The surface that this nanobody covered on its target, the divalent-cation tolerance protein CutA from Roseobacteraceae, was made of helices and neighbouring loops, with small nonpolar side chains set among charged ones.

Target sequence: MTQPPPMGAVGAAKTRGVSARHNLPVDLNTGVTDHPVMHIIDIWVNCPSIDTADAITDALLDQQLIACANRYAPIQSAYVWDGGIQREQEHPLLLKTRADLAQQVEDAVRALHPYDVPPIIRIEATANADYLAWVHAVTRSM

Starting nanobody (VHH): DVQLQESGGGLVQAGGSLRLSCAASGSILSMEVIGWWRQAPGKEREFVARITKSGGILLADSVKGRFTISIDSAENTLALQMNRLKPEDTAVYYCFALDGRLYWGQGTQVTVSS

Structure prediction before any mutation:
Amino acid sequence: MTQPPPMGAVGAAKTRGVSARHNLPVDLNTGVTDHPVMHIIDIWVNCPSIDTADAITDALLDQQLIACANRYAPIQSAYVWDGGIQREQEHPLLLKTRADLAQQVEDAVRALHPYDVPPIIRIEATANADYLAWVHAVTRSM
Amino acid sequence: DVQLQESGGGLVQAGGSLRLSCAASGSILSMEVIGWWRQAPGKEREFVARITKSGGILLADSVKGRFTISIDSAENTLALQMNRLKPEDTAVYYCFALDGRLYWGQGTQVTVSS
Repeated sequence: MTQPPPMGAVGAAKTRGVSARHNLPVDLNTGVTDHPVMHIIDIWVNCPSIDTADAITDALLDQQLIACANRYAPIQSAYVWDGGIQREQEHPLLLKTRADLAQQVEDAVRALHPYDVPPIIRIEATANADYLAWVHAVTRSM
Repeated sequence: DVQLQESGGGLVQAGGSLRLSCAASGSILSMEVIGWWRQAPGKEREFVARITKSGGILLADSVKGRFTISIDSAENTLALQMNRLKPEDTAVYYCFALDGRLYWGQGTQVTVSS
């Protein structure tokens, strides 16, 4: 099911991304910034298979924990495991959601991912205001 | 493909114990992930516990020290031993498995009375 983005005229409501540029309110629970900087969070997960990536995607969309997922072409990963260098094909999965849902997304990914220690990397990002509004509209309330 | 059936739910007083079982139509030891989620009325589904194929166990913080997850390979069942139950543990408990795709059981009701 596709949801259209917010109306184009909403771009004027972005009026001044100016106001958001200074705090990195990620995980900083300070009195100075209850002010949400309008962030999304990108969560990168490497998966061992397309099936795993799709299962995670479907579960998280079903639970409204993410707004969308991008499954990327396979990559060659190299890493140290059990004292040796391993080389494996992996399937990167990018999950886009609100910053305040990031921990719930991580918990759900850990629950579903077949690795004992899956790589779950959070990257803060800002986005155009109408896209961020859409992200909030399609994800669950806290 | 994979069929999962939970059993062992019921009514129990706070502080009590229950043991849930999940029978699977396919080999539990071959599944990539197998475990439990739960859903209380009016709430979102919540992760409880799972075991990976390599034997890695993960428990939700809210149940650590009280719940134990295990596999009975002879009976081909997944178990959840729930001790020191609290009213907050009241929910429908679902068995789940990842084996190529995600499968869910029908759920079993657990009710913890104060």

Residues are numbered sequentially along each chain, not by an antibody scheme. All structures and outcomes described here were computed, and none was measured.

At the start, the binder's Val33 in CDR1 and Leu98 in CDR3 rested on the target's Pro114, while Phe96 and Leu102 in CDR3 met Leu112. In CDR2, Thr52 and Ser54 hydrogen-bonded to the target's Asp116, Arg50 bonded to the backbone of Arg110, and Leu58 lay against that arginine. From the framework, Trp37 and Phe47 covered the target's Ala111, and Glu44 formed a salt bridge with its Arg140. Each trial modified the baseline, the best design up to that point.

Trial 1 combined V33Y in CDR1 with G56S in CDR2 and ranked far lower. The binder's Val33 had packed on the target's Pro114, and Gly56 had grazed Asp116, but the variant could not be placed with confidence. A tyrosine may have been too bulky beside the proline, although the serine could also have been responsible.

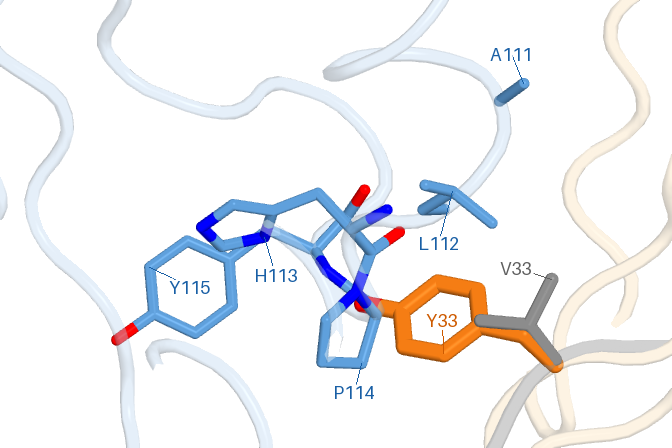
V33Y laid onto the earlier pose near target Ala111 to Tyr115, with the old side chain gray, the new one orange and target residues blue. Each close-up shows one of several predicted models, with close polar atoms joined by dashes; only those that persist from model to model count as bonds in the text.

Trial 2 made T52N and G56N in CDR2, and the design ranked higher. The binder's Asn52 kept the hydrogen bond to the target's Asp116 and added one to the backbone of Pro114, while Asn56 packed on the aspartate that glycine had only brushed. Neutral amides suit such a site, since they can donate hydrogen bonds without bringing like charge. Although Arg50 lost its bond to the target's Arg110 backbone, the pair entered the baseline.

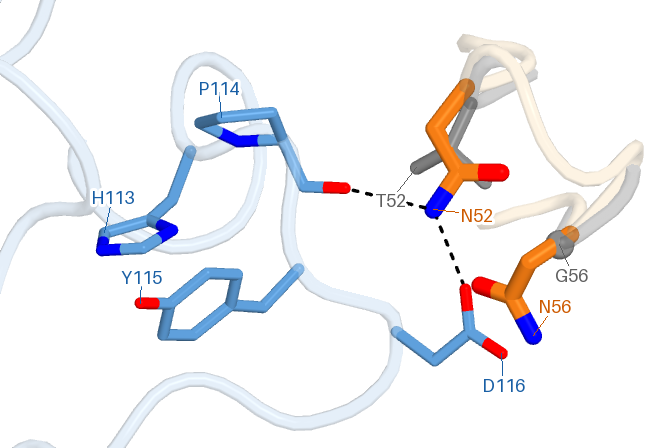
T52N and G56N beside target His113, Pro114, Tyr115 and Asp116.

In trial 3, M31L and E32D in CDR1 with L102F in CDR3 ranked higher. Binder position 31 had no stable contact before or after, and position 32 stayed marginal. Phe102, however, spread from the target's Leu112 onto Ala55, Ile56 and Ala59, a nonpolar patch suited to a broad ring. This seemed the likeliest source of the gain, though the trial did not isolate it. Arg50 left the target's Ala111, and all three substitutions were carried forward.

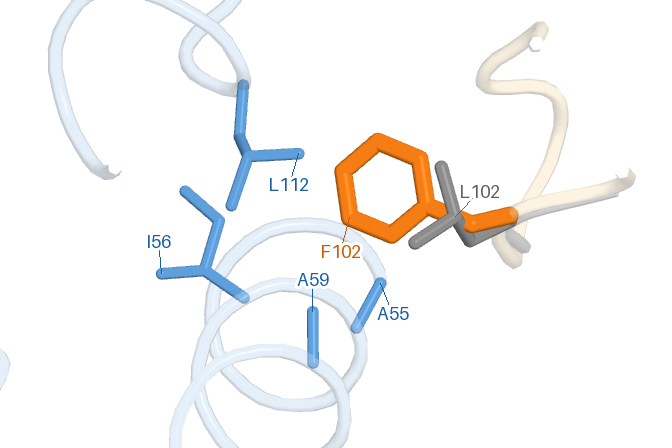
L102F with target Ala55, Ile56, Ala59 and Leu112.

Trial 4, with S54D in CDR2 and L98N and R101G in CDR3, ranked far lower. No reliable pose emerged. The binder's Ser54 had bonded to the target's Asp116, Leu98 had covered Pro114, and Arg101 had scarcely reached Ala55. Setting one carboxylate near another, or an amide against the proline ring, could each have been costly.

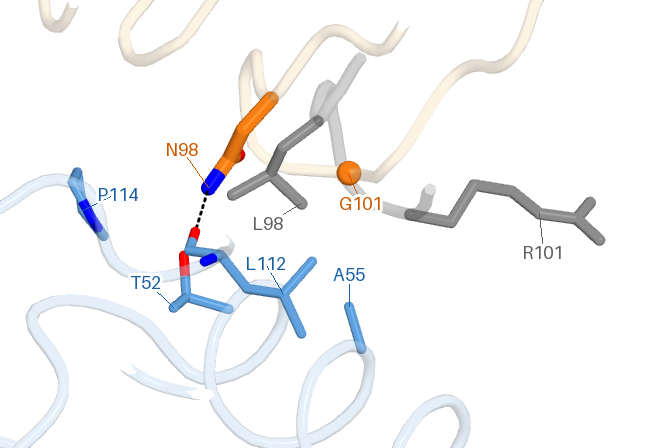
L98N and R101G near target Thr52, Ala55, Leu112 and Pro114.

V33F and N56R, paired in trial 5, also ranked far lower. They replaced the binder's contacts with the target's Pro114 and Asp116, and the placement became uncertain. Arginine might have complemented the aspartate, but any such benefit was not enough. This second aromatic at position 33 again suggested limited room, without separating the two substitutions.

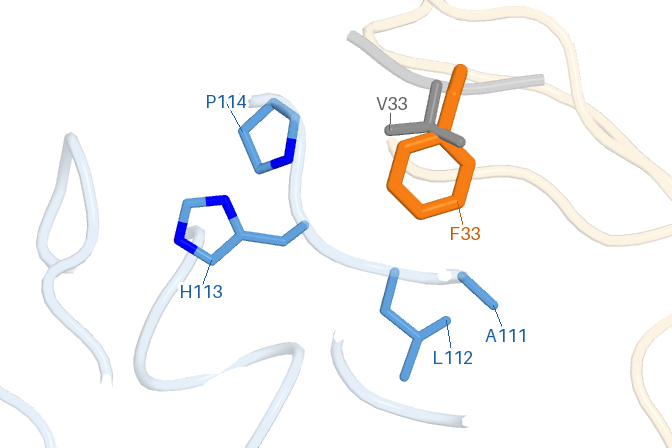
V33F beside target Ala111, Leu112, His113 and Pro114.

Trial 6 reverted CDR2 with N52T and N56G, added R101G, and ranked far lower. The binder's Thr52 still bonded to the target's Asp116, but the Pro114 backbone bond and the packing from position 56 disappeared. Arg50 recovered its contacts with the target's Arg110 and Ala111, evidently without compensating. Position 101 remained peripheral, so the result was consistent with the value of the asparagine pair.

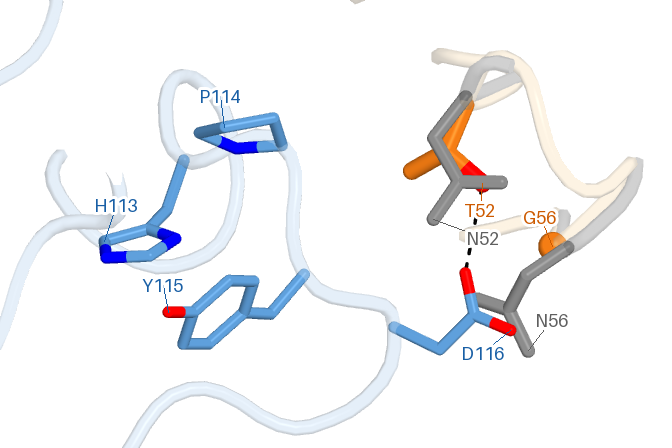
N52T and N56G next to target His113 to Asp116.

For trial 7, N56D and F102Y together ranked far lower. The binder's Asp56 put a negative charge against the target's Asp116, and both Asn52 and Ser54 lost their hydrogen bonds to that residue. Tyr102 gained a bond to the target's Leu112 backbone but gave up Ile56. Repulsion that unsettled CDR2 was a plausible cause, with altered ring packing perhaps contributing.

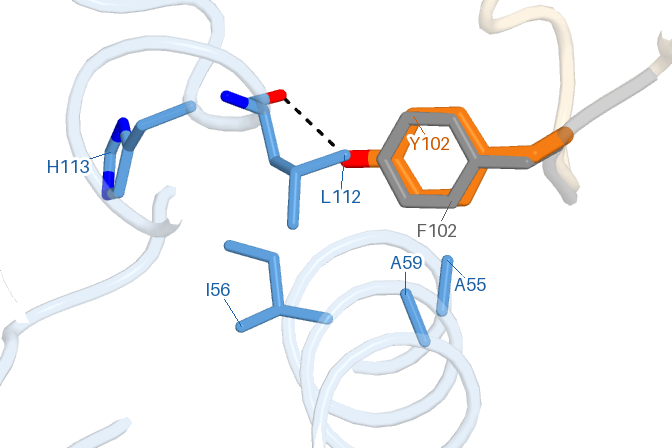
F102Y among target Ala55, Ile56, Ala59, Leu112 and His113.

Trial 8 added R50I in CDR2 to the same N56D and F102Y, and it too ranked far below the baseline. The binder's Arg50 had by now been hydrogen-bonding to the target's Tyr115 backbone, which an isoleucine side chain cannot do. With that bond removed on top of the other changes, no dependable pose remained.

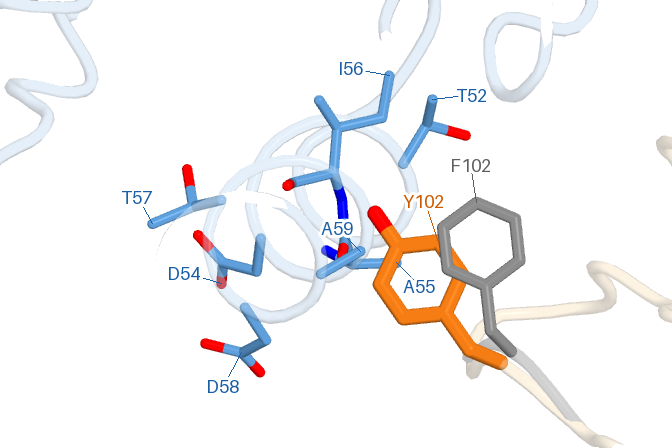
F102Y laid onto the earlier pose, with target Thr52 and Asp54 to Ala59.

L31F, N52P and N56S ranked far lower in trial 9. The binder's Leu31 had made no lasting contact, whereas the asparagines had engaged the target's Pro114 and Asp116. Proline donates no hydrogen bond and restricts the backbone, and serine has less reach than asparagine. The CDR2 changes were therefore the more likely reason that the complex could not be modelled confidently.

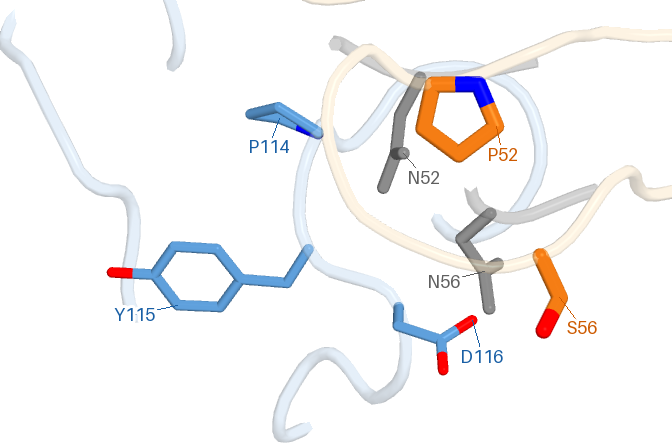
N52P and N56S near target Pro114, Tyr115 and Asp116.

Trial 10 made N52W alone, which ranked far lower. Replacing the binder's amide that had linked the target's Pro114 backbone and Asp116 was enough to leave the pose unresolved. A large, rigid indole presumably could not reproduce that close polar fit.

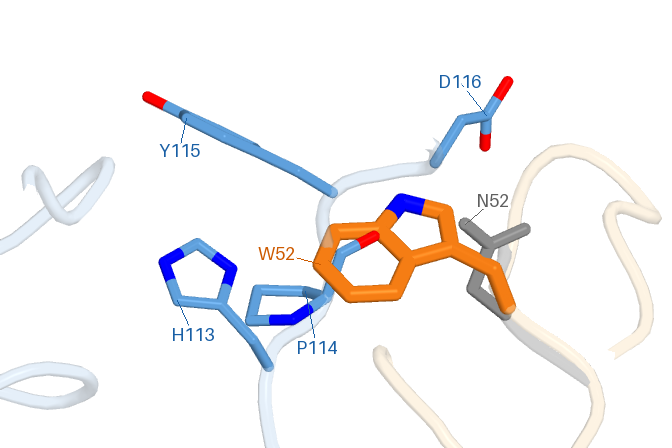
N52W laid onto the earlier pose beside target His113 to Asp116.

In trial 11, D32V in CDR1 and G100Q in CDR3 gave a far lower ranking. The binder's Val32 packed on the target's Pro114, which aspartate had only skimmed. Gln100 made glancing contact with Asp51, where glycine had lightly touched both Asp51 and Ala55. These modest changes did not explain so large a fall.

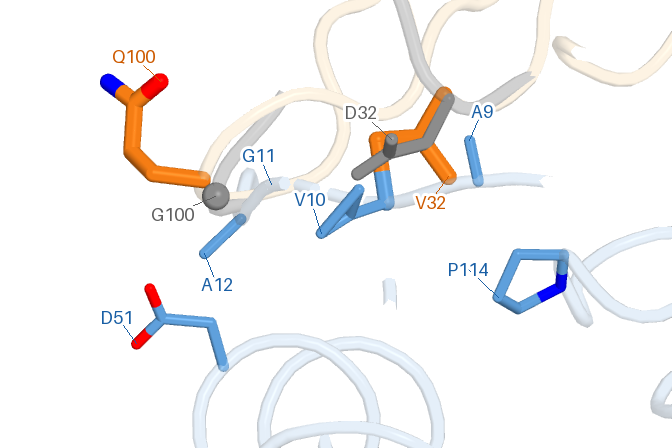
D32V and G100Q, with the old binder laid onto the new pose, near target Ala9 to Ala12, Asp51 and Pro114.

R50E, the sole substitution of trial 12, ranked far lower. The binder's arginine had bonded to the target's Tyr115 backbone, and the glutamate variant found no convincing pose. The substitution removed a long hydrogen-bond donor and brought negative charge toward the loop carrying Asp116, either of which might account for the result.

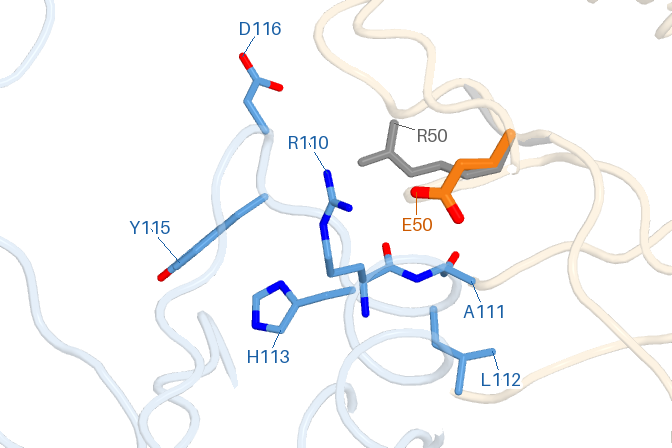
R50E laid onto the earlier pose, with target Arg110 to His113, Tyr115 and Asp116.

Trial 13 introduced G100K, and the design ranked higher. The binder's lysine packed against the target's Asp51, which glycine had hardly reached. No salt bridge was identified, but a long, positively charged side chain plausibly suited this acidic spot, where neutral glutamine had made only slight contact. Lys100 joined the baseline.

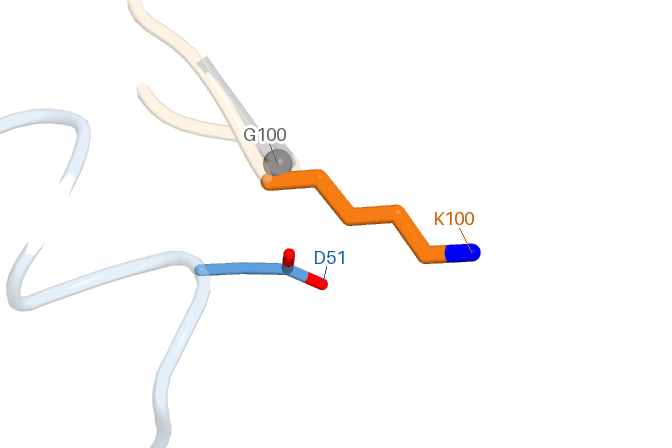
G100K beside target Asp51.

With F102L in trial 14, the ranking fell far lower. The binder's leucine retained the target's Leu112 but lost Ala55, Ile56 and Ala59. Renewed packing of Arg50 on Ala111 and Phe96 on Leu112 did not make up the difference. This single reversal isolated the contribution of the phenylalanine and supported the reading of trial 3.

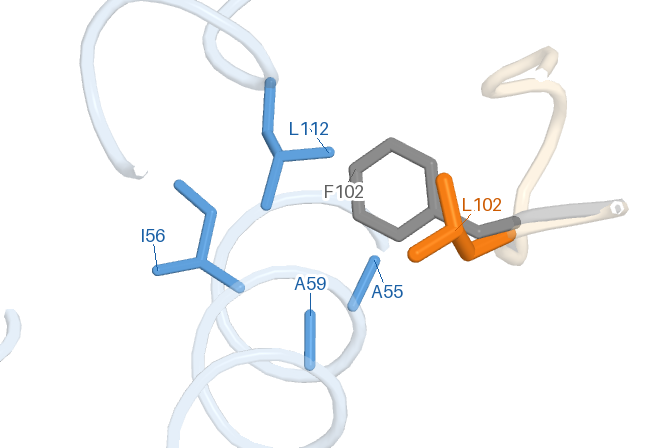
F102L with target Ala55, Ile56, Ala59 and Leu112.

Trial 15 brought together N52T, N56S and L98E and ranked far lower. It shortened both binder residues that had engaged the target's Asp116 and put a carboxylate where leucine had covered Pro114. The variant had no trustworthy pose, and the loss could not be assigned to any one substitution.

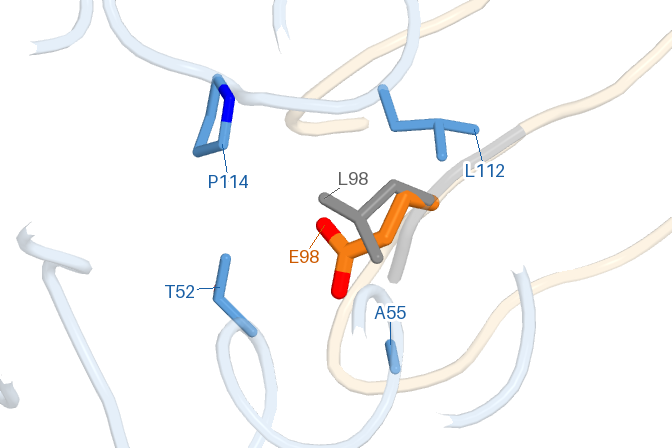
L98E laid onto the earlier pose near target Thr52, Ala55, Leu112 and Pro114.

On its own, L98K ranked far lower in trial 16. The binder's lysine left the target's Pro114 to pack against and hydrogen-bond with the target's Thr52. Elsewhere, the binder's Trp37 lost its contact with Gln63, and Phe102 lost its contact with Ile56. The new polar bond apparently did not repay the disturbed packing.

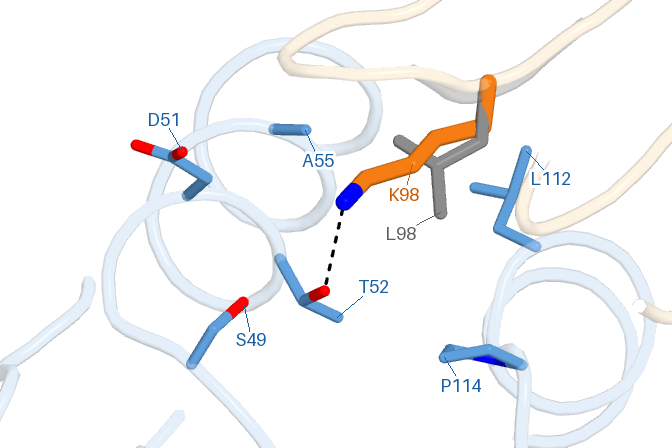
L98K among target Ser49, Asp51, Thr52, Ala55, Leu112 and Pro114.

Trial 17 paired N52G with K100Y and ranked far lower. Glycine removed the binder side chain that had bonded to the target's Pro114 and Asp116, while tyrosine removed the positive charge beside Asp51. Either loss might have contributed to the absence of a credible pose.

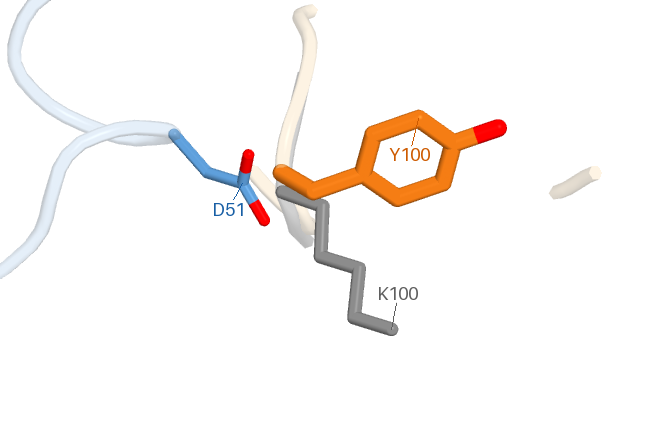
K100Y beside target Asp51.

L98F, made alone in trial 18, ranked far lower. Like lysine, the binder's new ring abandoned the target's Pro114, settling on its Thr52 and Ala55, and Trp37 again lost Gln63. Nonpolar character was thus insufficient, and the size and branching of leucine probably mattered too.

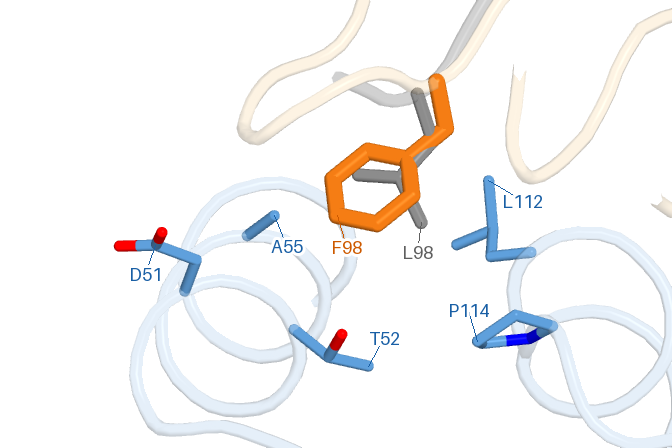
L98F among target Asp51, Thr52, Ala55, Leu112 and Pro114.

The best design was the baseline set in trial 13, carrying M31L, E32D, T52N, G56N, G100K and L102F. It ranked far higher than the starting nanobody, and its interface was predicted with confidence.

Final nanobody: DVQLQESGGGLVQAGGSLRLSCAASGSILSLDVIGWWRQAPGKEREFVARINKSGNILLADSVKGRFTISIDSAENTLALQMNRLKPEDTAVYYCFALDKRFYWGQGTQVTVSS

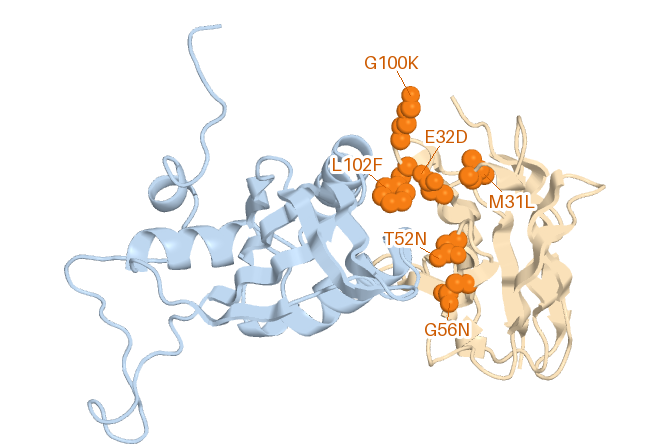
The final complex, with the target pale blue, the binder pale orange and side chains that differ from the start as orange spheres.

On the target's loop from Pro114 to Asp116, the predictions favored hydrogen-bond donors and compact polar residues: Arg50 for the Tyr115 backbone, Asn52 for the Pro114 backbone and Asp116, and Ser54 and Asn56 around that aspartate. They favored aliphatic Val33 and Leu98 against the proline ring, Phe102 across the target's Ala55, Ile56, Ala59 and Leu112, and Lys100 beside its Asp51. The modelled interface also rested on binder residues that were never varied, with Trp37 and Phe47 over Ala111, Leu58 against Arg110, and salt bridges from Glu44 to Arg140 and from Arg45 to Asp62.

The predictions disfavored glutamate at binder position 50, tryptophan at 52, lysine or phenylalanine at 98, and a return to leucine at 102. Acidic residues at 54 or 56 and aromatics at 33 also appeared unfavorable, though only in combination with other substitutions. Overall, the computed rankings favored extending contact while preserving the hydrogen bonds around the target's Asp116 and the packing on its Pro114.